The target is a flavin reductase family protein from Hyphomicrobiales.

Target sequence: MTMTVMPQGFPSMDDAQFRAAMRQLAAGVAVVTTVDGGRRYGITVTSAASVSEDPPLISIGVNKQSWICDALMRSRTFCISILGASQRDIAVGFSRLPRESRFDAGEWTTLATGAPALVGAPAIFDCELFTSVEVKTHHLVIGRILTTRTADSAPLIYRDRKYLTVNEMAD

Starting binder sequence: GKEEVDKLFDELIALNDAGKVDEAAKKLAKAAEKMTPEEKAYAAQKFGNSGHKYAKIMIKVIAMS

Predicted complex (target, then binder):
Amino acid sequence: MTMTVMPQGFPSMDDAQFRAAMRQLAAGVAVVTTVDGGRRYGITVTSAASVSEDPPLISIGVNKQSWICDALMRSRTFCISILGASQRDIAVGFSRLPRESRFDAGEWTTLATGAPALVGAPAIFDCELFTSVEVKTHHLVIGRILTTRTADSAPLIYRDRKYLTVNEMAD
Amino acid sequence: GKEEVDKLFDELIALNDAGKVDEAAKKLAKAAEKMTPEEKAYAAQKFGNSGHKYAKIMIKVIAMS
């Protein structure tokens, strides 16, 4: 029997079409933080995702050029704070402010690892580094969750280049 | 081909079973540099079908490759 192992070819997707579609994926906003040599580091991400319940694992993608990347690899600890709707300025600040100013806004505490944890965040995942692997421009960073906290607040959402929040749908 | 992916898959599962997830992920990332899109899809399918507790890590490595 002669058969085609692969399709003859699928149309190539236009980059603009791809990006337009990806912008419609709503994503939660988080800050990833660590401490190394007494200095605090942090970035904003939209890539946090559950990986496993047992062991309890969570993933983030970290750009290799990010200032937190080397610090996170050295400290082998980090905290993921899922931002609430009222914490939009924290998200913006971790993207735009000088490194020294990023932690000036918000109230920060520590849990098991010493990494900064954002007080009042809807969810906090305090992690030790489980594994990381370099893939093209990013590290896939997997954390083993040591401690969590939650707060009753609406999450901050990012979609179509805008910060949004959600309302509970009617019962 | 599929035979090469099958052999790699068995090796990666053995590493994951031994708790050597970092080693498995790095080996997969390196191998994926040379995989065709069809081989990547096949590998992701094998990890997805395995039910392994570390399968999502492997699938994410493939997806990022």

Every structure and outcome here is computed, with each design judged at its predicted interface, and none is measured.

Problem: The starting binder has no reliably predicted placement, so Asp22 in its helix 2 has no known partner. What does D22T do?

Solution: The variant ranks better and becomes the incumbent. Thr22 hydrogen-bonds to the target's Thr131, which suggests that a small, neutral hydroxyl suits this strand better than a carboxylate.

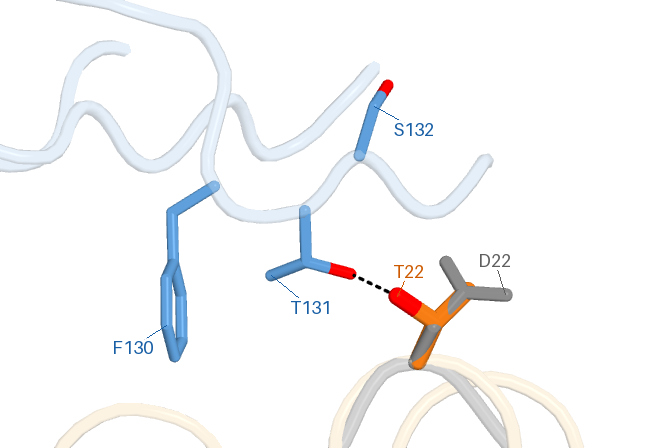
D22T near the target's Phe130, Thr131 and Ser132, with the old side chain gray, the new one orange and target residues blue. In every panel, a dashed line is a polar contact in that particular model; the text counts only contacts that most of the models share.

Problem: Val61, in binder helix 4, grazes the target's Val133, Val135 and Leu140. How does V61P fare?

Solution: It is expected to be a far weaker binder, and its placement becomes uncertain. Proline lacks a backbone amide hydrogen and probably disrupts the helix.

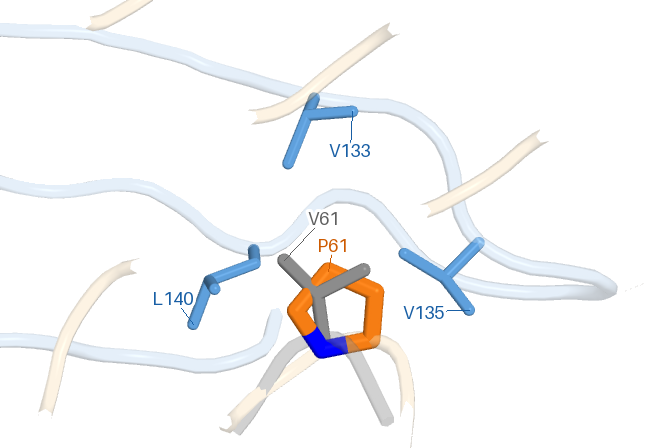
V61P laid onto the earlier pose, beside the target's Val133, Val135 and Leu140.

Problem: The binder's Lys26 rests on the target's Val133, and its Lys60 on Val51, Ser59 and Leu140. What follows from K26N with K60M?

Solution: Predicted binding is reduced, and no dependable pose emerges. Both positive charges go at once, so neither mutation can be singled out.

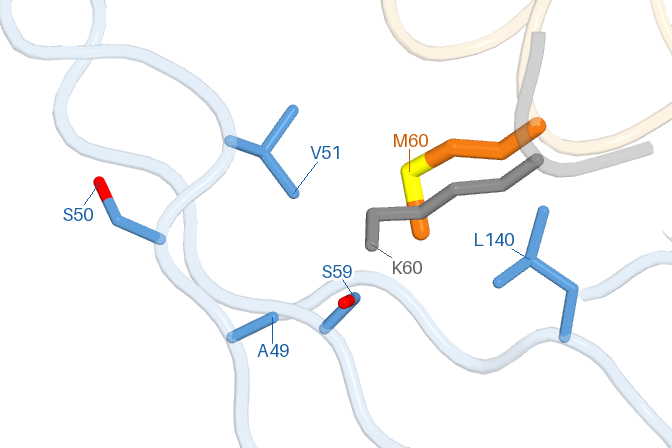
K60M with the target's Ala49, Ser50, Val51, Ser59 and Leu140.

Problem: The binder's Ala29 brushes the target's Val133, Glu134 and Val135, while its loop residue Lys53 skims Ser52, Asp54 and Pro55. What about A29V with K53R?

Solution: The pair is expected to help and is carried forward. Val29 still makes only light contact, Arg53 settles against Pro55, and the binder's Lys26 eases off Val133. Arginine's broad, flat tip may suit the proline ring, but either mutation could be responsible.

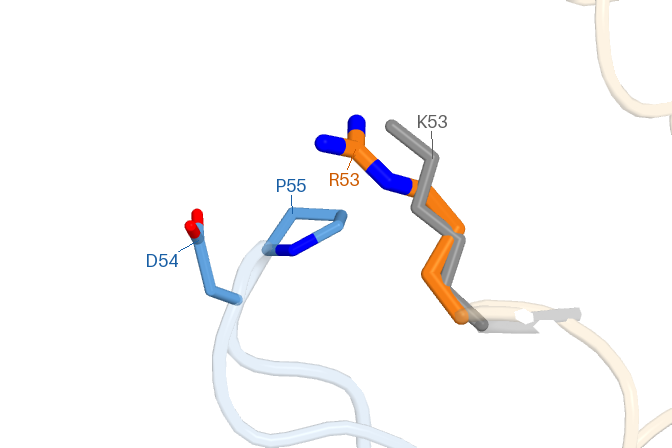
K53R beside the target's Asp54 and Pro55.

Problem: The binder's Thr22 hydrogen-bonds to the target's Thr131. How does T22S compare?

Solution: It ranks worse, although Ser22 keeps the bond. Threonine's methyl group may help hold the hydroxyl in position.

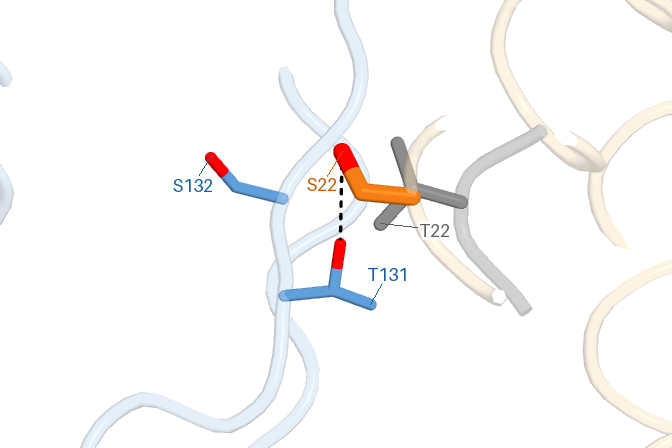
T22S beside the target's Thr131 and Ser132.

Problem: The binder's Tyr54 lies against the target's Pro55, Leu57 and Phe130, and its Met64 against Val135 and Leu140. What happens with Y54D and M64I?

Solution: The variant is a much poorer predicted binder, with no trustworthy placement. A carboxylate seems ill suited to replacing a ring among nonpolar residues, though the branched Ile64 may also contribute.

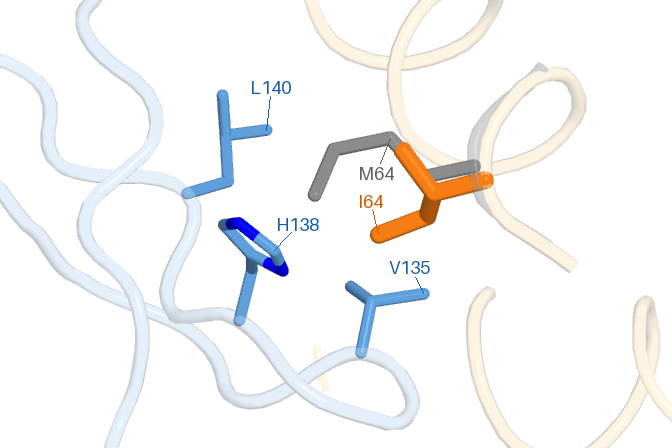
M64I laid onto the earlier pose, near the target's Val135, His138 and Leu140.

Problem: Ala63, in binder helix 4, has no consistent contact with the target. What does A63D do?

Solution: Predicted binding is improved, giving a new incumbent. Asp63 finds no steady partner either, and the binder's Arg53 loosens from the target's Pro55. The contacts do not explain the gain.

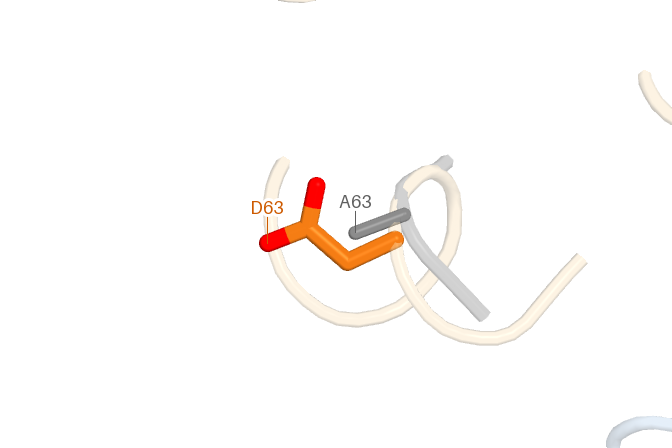
A63D, with no target residue close enough to draw.

Problem: The binder's Arg53 now sits lightly against the target's Val51, Ser52, Asp54 and Pro55. How does R53M fare?

Solution: It ranks far worse. Met53 skims the same residues, while the binder's Lys60 loses its packing on Val51. Positive charge may be what matters here, since the target's loop carries Glu53 and Asp54.

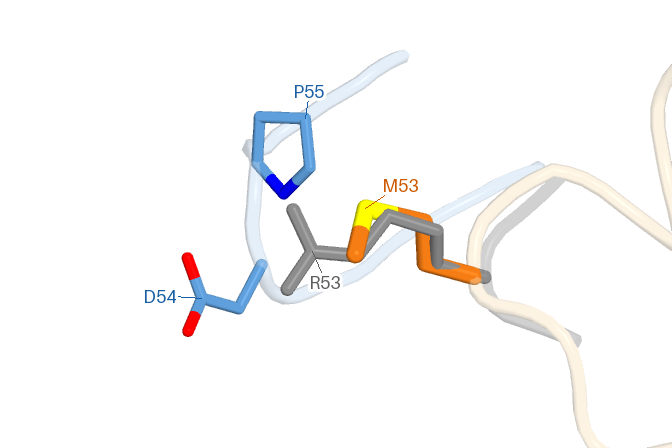
R53M beside the target's Asp54 and Pro55.

Problem: In this incumbent, the binder's Lys26 again leans on the target's Val133. What comes of K26R?

Solution: Predicted binding is essentially unchanged, and lysine stays. Arg26 only brushes Ser132 and Val133, so close packing here seems dispensable.

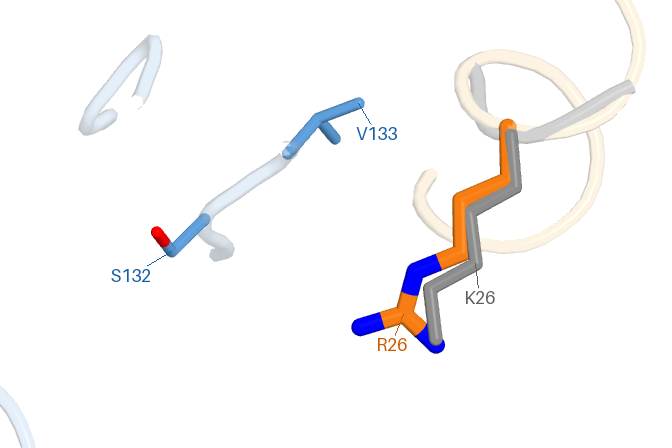
K26R near the target's Ser132 and Val133.

Problem: Ala25, in binder helix 2, sits against the target's Val133. What is the effect of A25N?

Solution: It is expected to hurt badly, and the pose becomes unreliable. A larger, polar amide probably fits poorly where a methyl group meets a nonpolar surface.

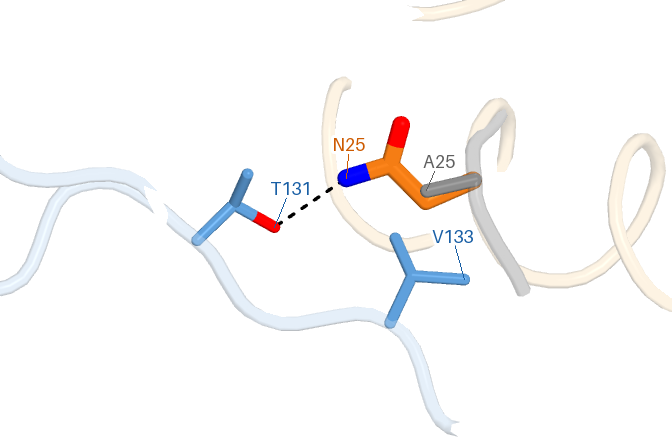
A25N near the target's Thr131 and Val133.

Problem: The binder's Val21 packs against the target's Phe130, and its Arg53 grazes the stretch from Val51 to Pro55. What about V21E with R53A?

Solution: The variant is expected to be a much weaker binder and cannot be placed with confidence. It puts a charge beside an aromatic ring and removes one near an acidic loop, and either could be costly.

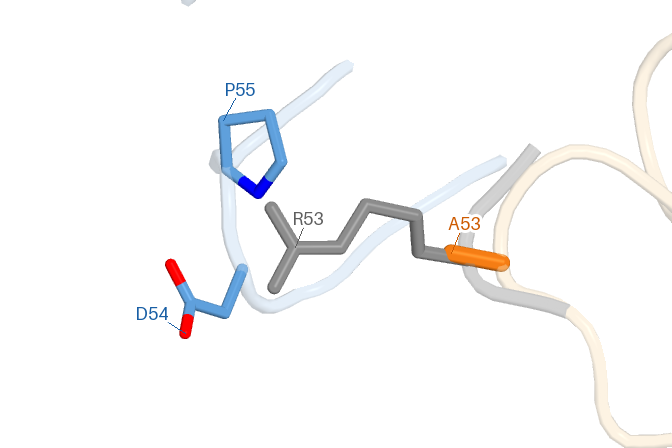
R53A laid onto the earlier pose, beside the target's Asp54 and Pro55.

Problem: In binder helix 4, Lys56 rests on the target's Val51, and Val61 just reaches Val133, Val135 and Leu140. How do K56R and V61I fare together?

Solution: This is a better predicted binder and becomes the incumbent. Arg56 keeps the packing and adds a hydrogen bond to Val51's backbone. Ile61 and the binder's Val29 now press on Val133, while its Lys60 leaves Val51. Both the new bond and the fuller nonpolar packing plausibly help, but their shares are unknown.

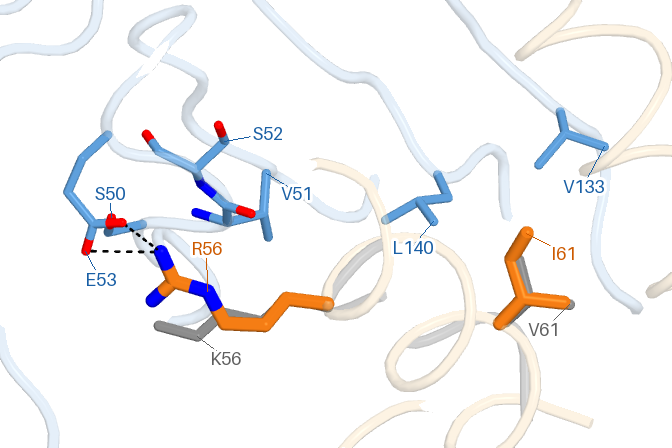
K56R and V61I with the target's Ser50, Val51, Ser52, Glu53, Val133 and Leu140.

Problem: The binder's Lys26 now only grazes the target's Val133. What does K26R do in this setting?

Solution: It ranks about the same, so the incumbent stands. Arg26 touches Val133 just as lightly, suggesting that either long, basic side chain serves.

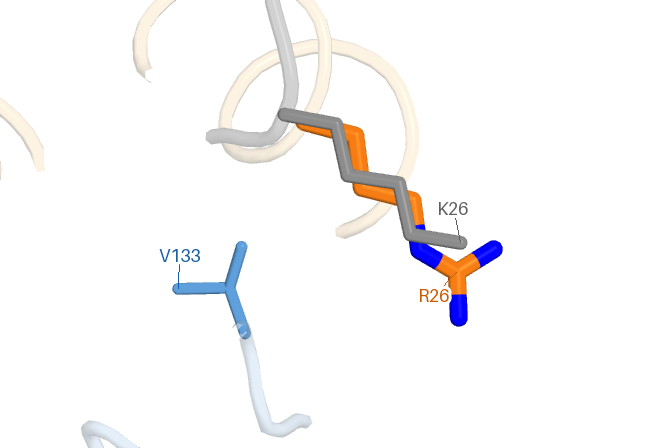
K26R beside the target's Val133.

Problem: The binder's Lys26 skims the target's Val133, and its Arg53 is back against Pro55. What follows from K26I with R53M?

Solution: Predicted binding is sharply reduced, with no convincing pose. R53M alone was already damaging in an earlier design, so it may account for this, leaving the role of Ile26 unclear.

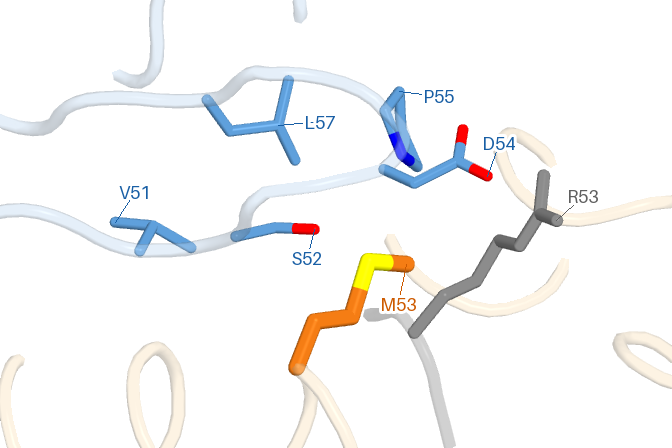
R53M with the target's Val51, Ser52, Asp54, Pro55 and Leu57.

Problem: The binder's Lys60 lies along the target's Leu140. How does K60N compare?

Solution: It ranks worse, and the binder shifts. Asn60 packs against the target's Ser47 and hydrogen-bonds to its backbone. The binder's Val21 moves from Phe130 to Val51, and its Lys26 and Val29 gain packing on Val133 and Val135, respectively. However, Thr22 loses its bond to Thr131 and Ala25 leaves Val133. The new contacts apparently cannot repay these losses.

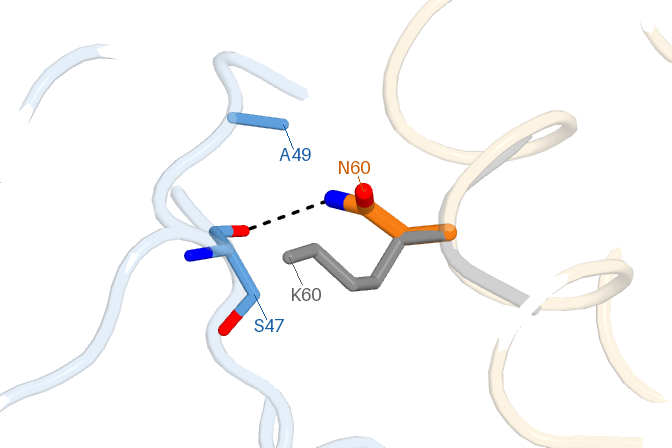
K60N near the target's Ser47 and Ala49, with the old binder laid onto the new pose.

Problem: Met64, near the binder's C-terminus, covers the target's Val135 and Leu140. What does M64L do?

Solution: It is a poorer predicted binder, even though Leu64 packs on the same residues. The contacts give no clear reason, but methionine's flexible, unbranched chain may fit more closely.

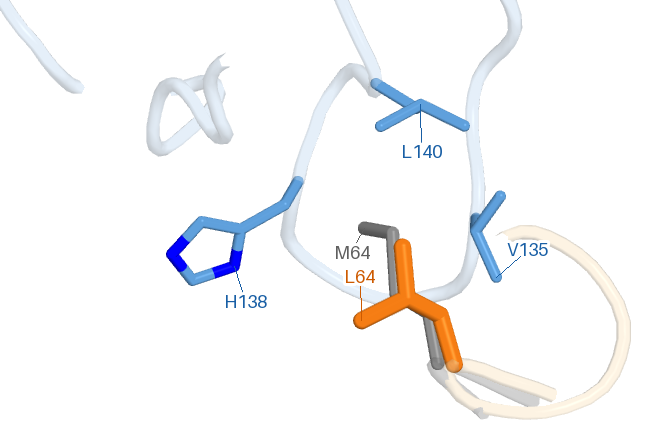
M64L near the target's Val135, His138 and Leu140.

The best design carries D22T, A29V, K53R, K56R, V61I and A63D. It ranks far better than the start, and its interface is predicted with confidence.

Final binder sequence: GKEEVDKLFDELIALNDAGKVTEAAKKLVKAAEKMTPEEKAYAAQKFGNSGHRYARIMIKIIDMS

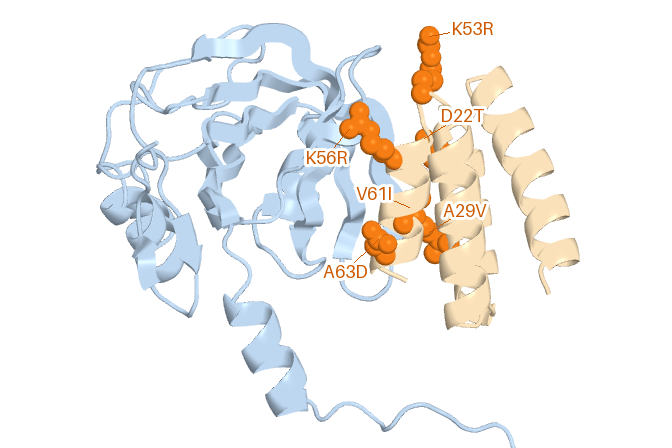
The final complex, with the target pale blue, the binder pale orange and side chains that differ from the start as orange spheres.

What does this target want from a binder? The predictions favor nonpolar cover for its strands. From binder helix 2, Val21 meets Phe130, while small Ala25 and Val29 meet Val133. From helix 4, Ile57 meets Val51 and Ile142, Ile61 meets Val133, the long stem of Lys60 lies on Leu140, and Met64 spans Val135 and Leu140. The binder's aromatic Tyr54 covers Pro55, Leu57 and Phe130.

The favored polar residues on the binder are Thr22, bonding to the target's Thr131, Arg56, bonding to Val51's backbone, and Arg53, beside Pro55 in the acidic loop. Binder position 26 accepts lysine or arginine, and Asp63 is favored for reasons the contacts leave open.

The predictions argue against proline at binder position 61, a larger polar residue at 25, losing the charge at 53, asparagine at 60, and even the conservative swaps to serine at 22 or leucine at 64. Acidic residues at 21 and 54 also look unfavorable, although each appears only alongside another mutation.